A protein surface that mixes arginines and acidic side chains with exposed nonpolar groups poses an awkward chemical problem. Covering the nonpolar parts is favorable, but any charge or backbone group covered along with them loses water and needs a new partner. The site here was such a surface, on the bacterial Fe(3+) ions import ATP-binding protein FbpC 2.

The target sequence was: MLTVENLALHGVKPLSFDLEAGDCLAVAGPSGSGKTLLLRALSDLDPVTGNIYLNGRERTDFNGPEWRTHIRYFAAEPAWWDETARPHIPQTNAAEPMIEKLGLAAKLLDRPIRELSTGERQRLALLRGLADDPDVILLDEPTSALDAEARSRVEALILAALGQGKCVILVTHDGDQAKRLAKRKLVLGESEPRFEKI

The starting design, a helical minibinder of 90 residues, was: YRSILDDVREHMDDDGFREVLGLVADVPDRASAEAARRKLWRITAATRSHGLDMMAQAVDEIAQQPRYATPRAFRDAVRKMVLAHRRLAR

All structures and outcomes were computed rather than measured, with binding predicted from how a model scored the interface. Each trial altered the best design so far, called the reference, and was judged against it.

Trial 1 combined A63Q, in the binder's fourth helix, with P66Q, in the following loop. The backbone of A63 had hydrogen-bonded to target R68, while P66 had rested against target T69 and D132. The pair was predicted to be very harmful. Q63 lost that hydrogen bond and only grazed target L45 and R68, whereas Q66 kept the proline's neighbors and added hydrogen bonding to D132. Extra bulk at 63 or a looser loop may have outweighed the new bonds, but neither change was tested alone.

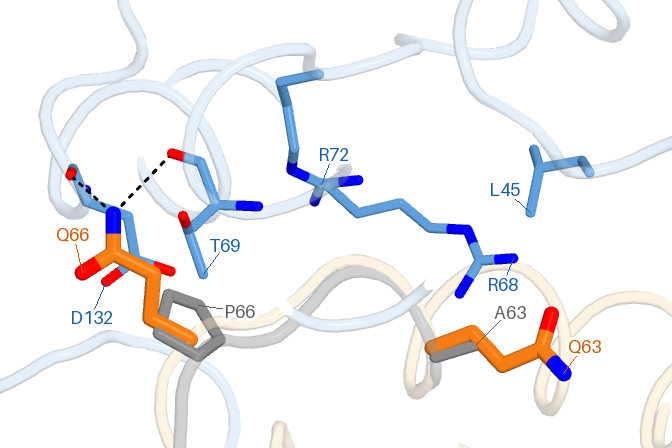
P66Q and A63Q are shown near target L45, R68, T69, R72 and D132, with old side chains gray, new ones orange and target residues blue. Each close-up shows one of several predicted models, with close polar atoms joined by dashes; the description keeps to bonds found in a majority of the models.

Trial 2 made the changes H50R in the third helix and H85Q in the fifth. H50 had brushed target E77, and H85 had no lasting contact with the target. The variant was superior by the score and became the reference. Neither new side chain held a steady contact, so the contacts did not explain the gain, and the credit belonged to the pair.

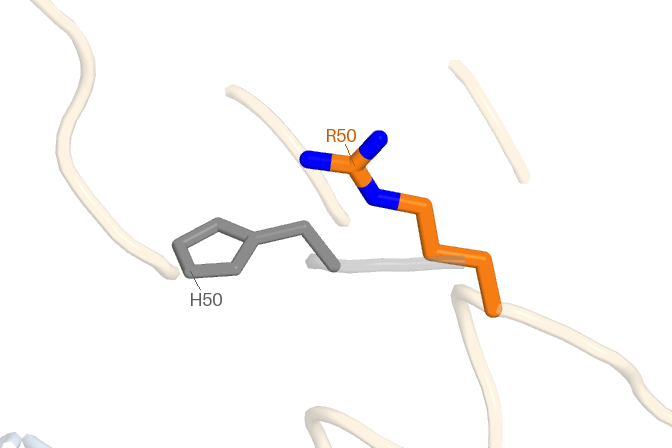
H50R is shown with the old binder laid onto the new pose and no target residue near enough to draw.

Trial 3 introduced M81W in the fifth helix, where the methionine had leaned on a target tryptophan that happened to share its number, W81. This was predicted to be severely damaging. The binder's new tryptophan still met target W81 and hydrogen-bonded to the backbone of target W80, but the bond from binder A63 to target R68 disappeared. The large, rigid ring may have fitted only at the expense of other parts of the interface.

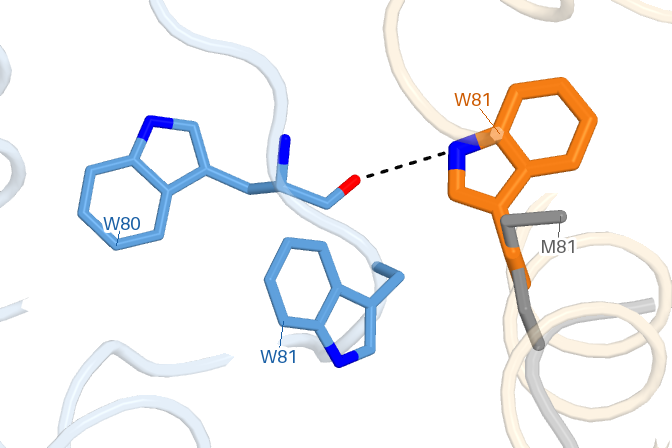
The binder's M81W change is shown beside target W80 and W81.

Trial 4 paired L5F in the first helix with Q64R in the fourth. L5 had skimmed target W80, D82 and E83. Q64 had nestled against target L45, R72 and Y73, hydrogen-bonding to the Y73 backbone. By the score, the result was inferior. The pose shifted, F5 found no steady partner, and R64 gave up the backbone bond and lay close to target R68 and R72. The lost bond and repulsion between like charges were plausible causes, though L5F could have contributed.

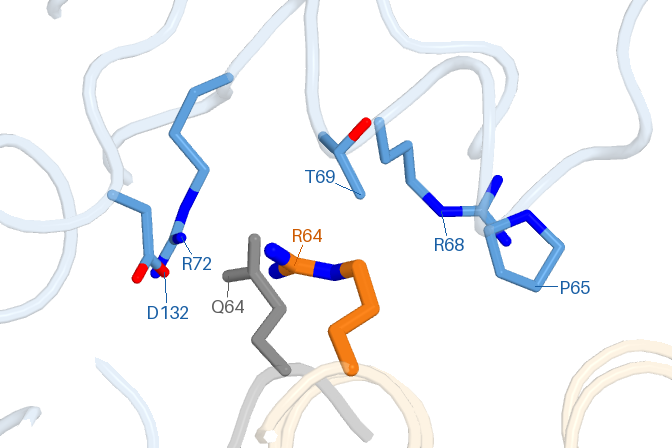
Q64R is shown with target P65, R68, T69, R72 and D132, the old binder laid onto the new pose.

Trial 5 changed the same glutamine alone, with Q64Y replacing the amide that had reached the backbone of target Y73. The prediction was that this would be highly harmful. The variant could not be placed reliably on the target, so there were no new contacts to interpret. An aromatic ring probably could not reproduce the fit and hydrogen-bond geometry of the slimmer glutamine.

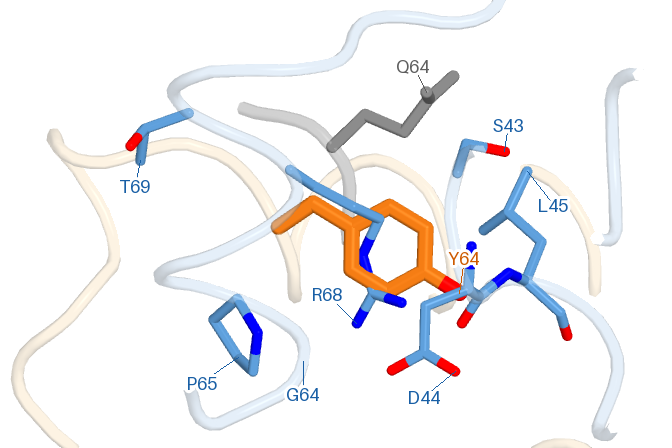
Q64Y is laid onto the earlier design's pose, near target residues including D44, L45, P65 and R68.

Trial 6 tested E61I in the fourth helix. The glutamate had lain against target A79 and W81 and formed a salt bridge with target R128. The variant proved far inferior by the score. Isoleucine still touched those residues but could not pair with the arginine's charge, and binder A63 lost its bond to target R68. Nonpolar contact alone seemed a poor substitute for a carboxylate here.

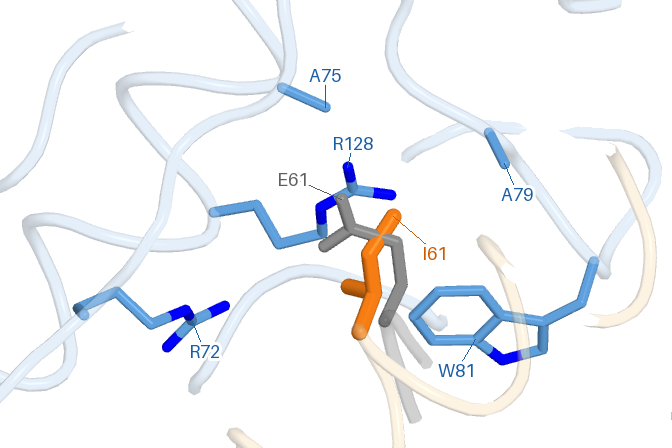
E61I is shown among target R72, A75, A79, W81 and R128.

Trial 7 placed S3D in the binder's N-terminal loop, where the serine had touched target I113 and R114. The change was predicted to be helpful and was carried forward with H50R and H85Q. D3 stayed against R114 and no longer met I113. A negative charge beside an arginine may have been favorable, although no salt bridge appeared in the model.

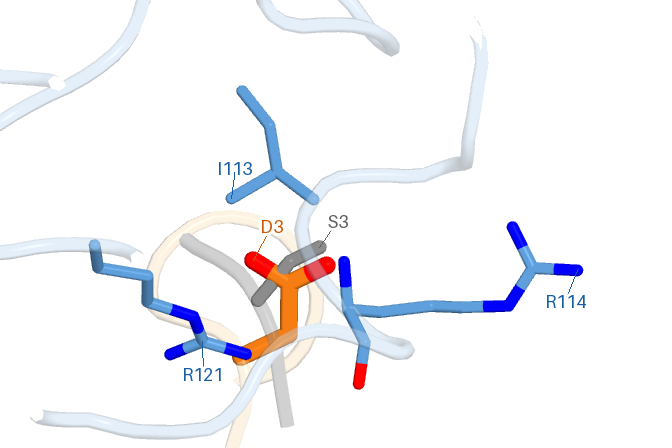
S3D is shown next to target I113, R114 and R121.

Trial 8 joined I4V in the first helix to R30K in a loop. I4 had made glancing contact with target A79 and W80, and R30 had rested on target N63. Together the changes were predicted to be very damaging. V4 had no steady contact, and K30 only just reached N63. Such small losses did not readily explain so large an effect.

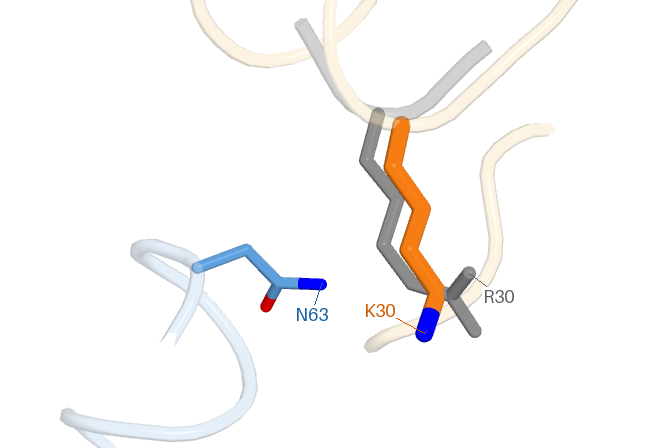
R30K is shown beside target N63.

In trial 9, T44K replaced a third-helix threonine that had no consistent contact with the target. The score rated this variant inferior. The lysine made no steady contact either, leaving the cause unclear. An added positive charge might have been unfavorable within the binder or at long range from the target's arginines.

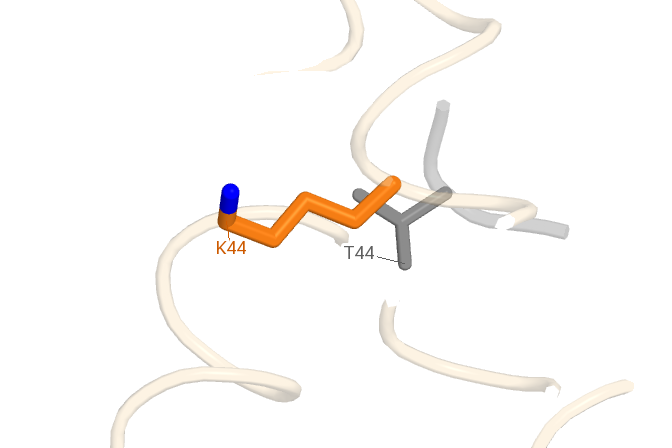
T44K is shown with no target residue close enough to draw.

Trial 10 took I4V on its own, shortening the isoleucine that had grazed target A79 and W80. It was predicted to be harmless but no improvement, so the reference kept I4. This time the valine settled against target W80, I113 and R121. The damage in trial 8 therefore seemed to come from R30K or from the combination.

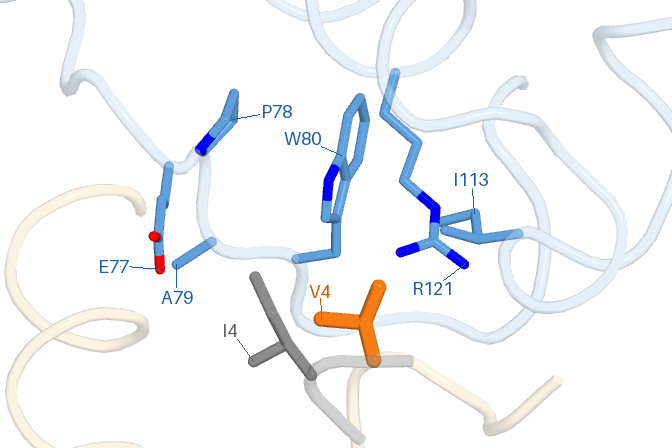
I4V is shown with target residues including A79, W80, I113 and R121.

Trial 11 applied R9A to a first-helix arginine without a regular partner on the target. The change was predicted to be tolerated, with about the same result as the reference, and was not kept. Alanine likewise made no steady contact, suggesting that the interface depended little on this side chain.

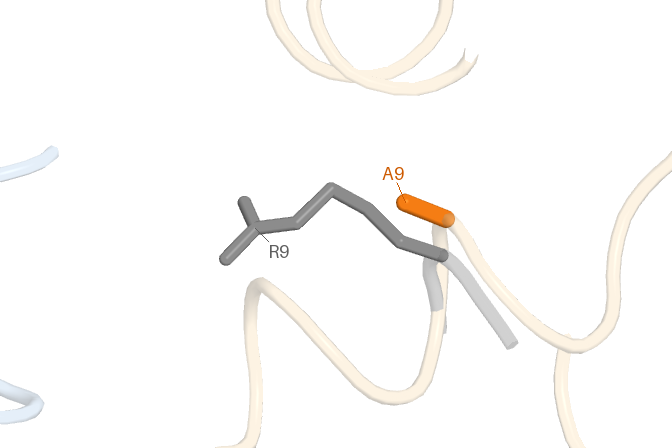
R9A is shown with no target residue within drawing distance.

Trial 12 trimmed two side chains through R30G and E61A. R30 had touched target N63, while E61, in the current reference, had formed salt bridges with target R72 and R128 and lain against target W81. The double change was predicted to be harmful. G30 lost touch with the target, and A61 retained only the contact with W81. Losing the charge pairing was a likely cause, in line with E61I, although glycine could also have loosened its loop.

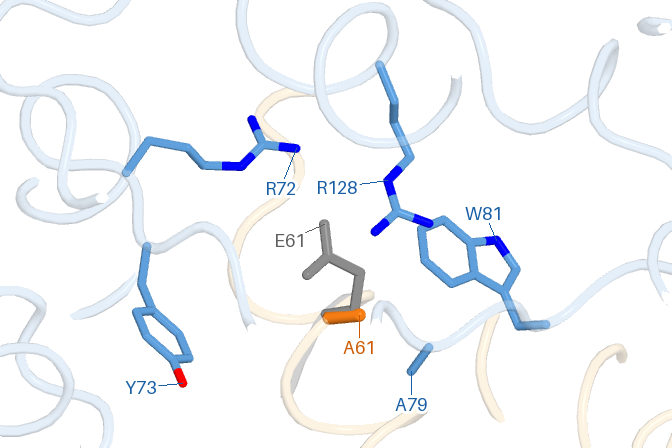
E61A is shown among target R72, Y73, A79, W81 and R128.

Trial 13 made the change E34D in the third helix. E34 had formed a salt bridge with target R68, touched target P65 and sat near the like charge of target D44. The shorter acid was inferior by the score. D34 kept the salt bridge but no longer approached P65 or D44. Holding that bridge with less reach may have strained the fit, though the contacts gave no firm explanation.

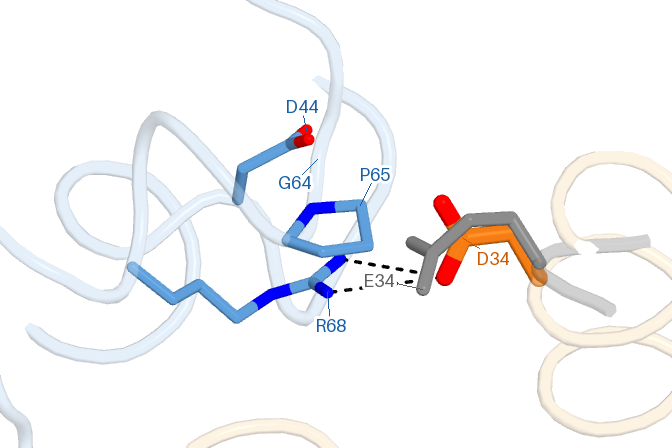
E34D is shown with target D44, G64, P65 and R68.

Trial 14 combined Y1D with E61D. The N-terminal tyrosine had lightly touched target R114, T118 and R121, and E61 had bridged target R72 and R128 beside target W81. These changes were predicted to be strongly damaging. D1 had no steady contact. D61 kept the W81 contact and the R128 salt bridge and bonded to the backbone of target A79, but it lost R72. Aspartate may have been too short to span the arginines, though removing the tyrosine could also have mattered.

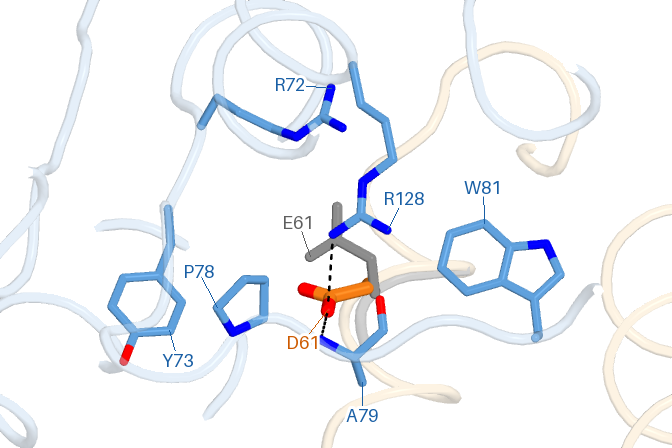
E61D is shown near target R72, Y73, P78, A79, W81 and R128.

Trial 15 tested I62V in the fourth helix, where the isoleucine had pressed against target W81. By the score, the variant was far inferior. Valine still touched the tryptophan, while elsewhere binder E34 drew away from target P65 and D44. Slightly poorer filling beside the ring was a possible reason, but the contacts did not account for the size of the effect.

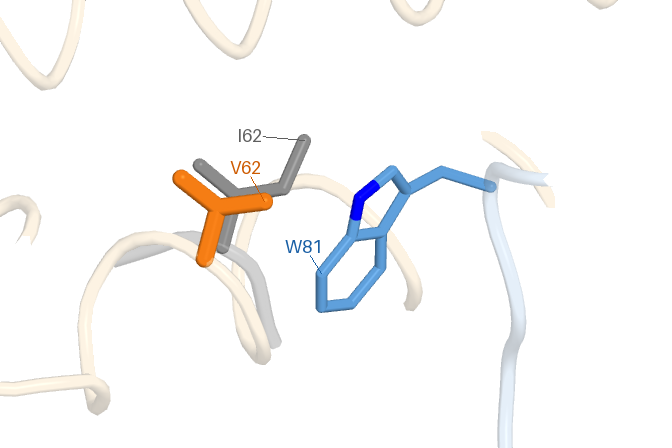
I62V is shown beside target W81.

Trial 16 brought together E61V and Q64F, replacing the acid that had paired with target R72 and R128 and the amide that had bonded to the backbone of target Y73. The combination was predicted to be very harmful, and no trustworthy pose emerged. Neither nonpolar side chain could supply those polar interactions, a likely explanation that agreed with the earlier trials at both positions.

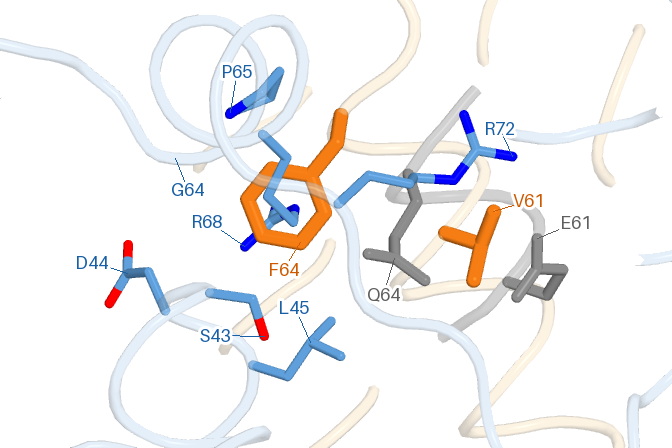
Q64F and E61V are laid onto the earlier design's pose, near target residues including L45, P65, R68 and R72.

Trial 17 reversed a charge with R30D, at the loop position that had rested on target N63. It was predicted to be harmless, about level with the reference, which stayed as it was. D30 kept the contact with N63 and added a hydrogen bond to it. The position evidently did not require a positive charge, which left the result of trial 8 hard to explain.

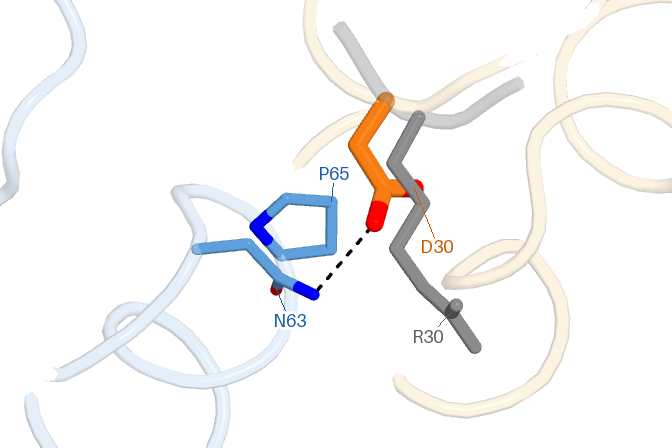
R30D is shown with target N63 and P65.

Trial 18 introduced T47I in the third helix, at a threonine with no sustained target contact. The change was predicted to be advantageous and entered the reference. I47 made no steady contact either, but the pose shifted. Binder Y1 now lay against target R114, binder I4 against target W81 and binder A33 against target N63, while binder E34 left its target neighbors, including its salt-bridge partner R68. The isoleucine may have acted indirectly, by altering how the binder's helices sat together.

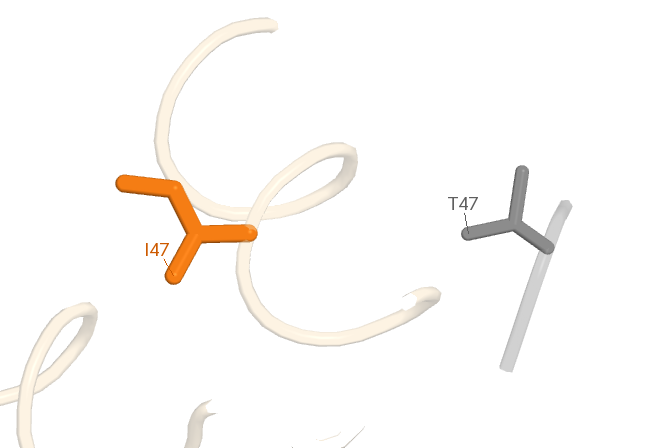
T47I is shown with the old binder laid onto the new pose and no target residue close enough to draw.

The best design overall carried S3D, T47I, H50R and H85Q. It was far superior to the start by the score, and its interface was predicted with confidence.

Its sequence was: YRDILDDVREHMDDDGFREVLGLVADVPDRASAEAARRKLWRITAAIRSRGLDMMAQAVDEIAQQPRYATPRAFRDAVRKMVLAQRRLAR

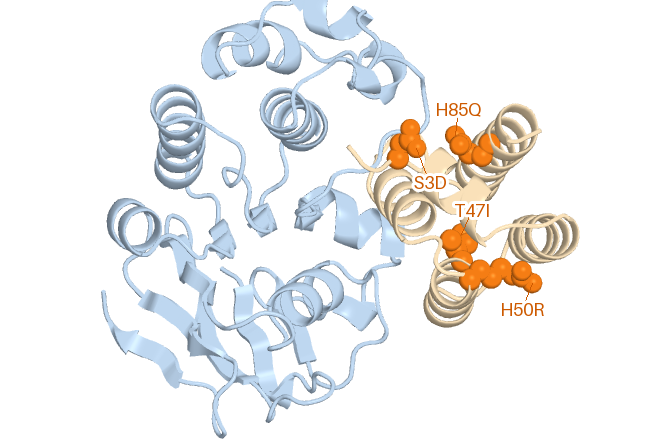
The whole final complex is shown with the target pale blue, the binder pale orange and the side chains that differ from the start as orange spheres.

The predictions favored a binder that presented its fourth helix to the target with a closely matched set of side chains. They preferred glutamate at 61, long enough to pair with target R72 and R128, and glutamine at 64, fitted against target L45 and bonded to the backbone of target Y73. Around target W81 they favored isoleucine over valine at binder position 62 and methionine over tryptophan at 81, with binder I4 and A58 completing the nonpolar cluster. Binder A63 and P66, tested only together, were best left in place. In the final model, binder D60 also paired with target R40, binder R37 with target D44, and binder R67 with the backbone of target P87 and H88, although no trial tested these positions.

The predicted gains came from outside that core: an aspartate at binder position 3 near target R114, an isoleucine at 47, and R50 with Q85. Valine at 4, alanine at 9 and aspartate at 30 were each tolerated. The predictions argued against removing the acid at 61, putting a bulky side chain at 64, shortening the acid at 34 or placing lysine at 44. They also gave no reason to assume that a chemically similar replacement was safe, or that an added hydrogen bond meant a better design.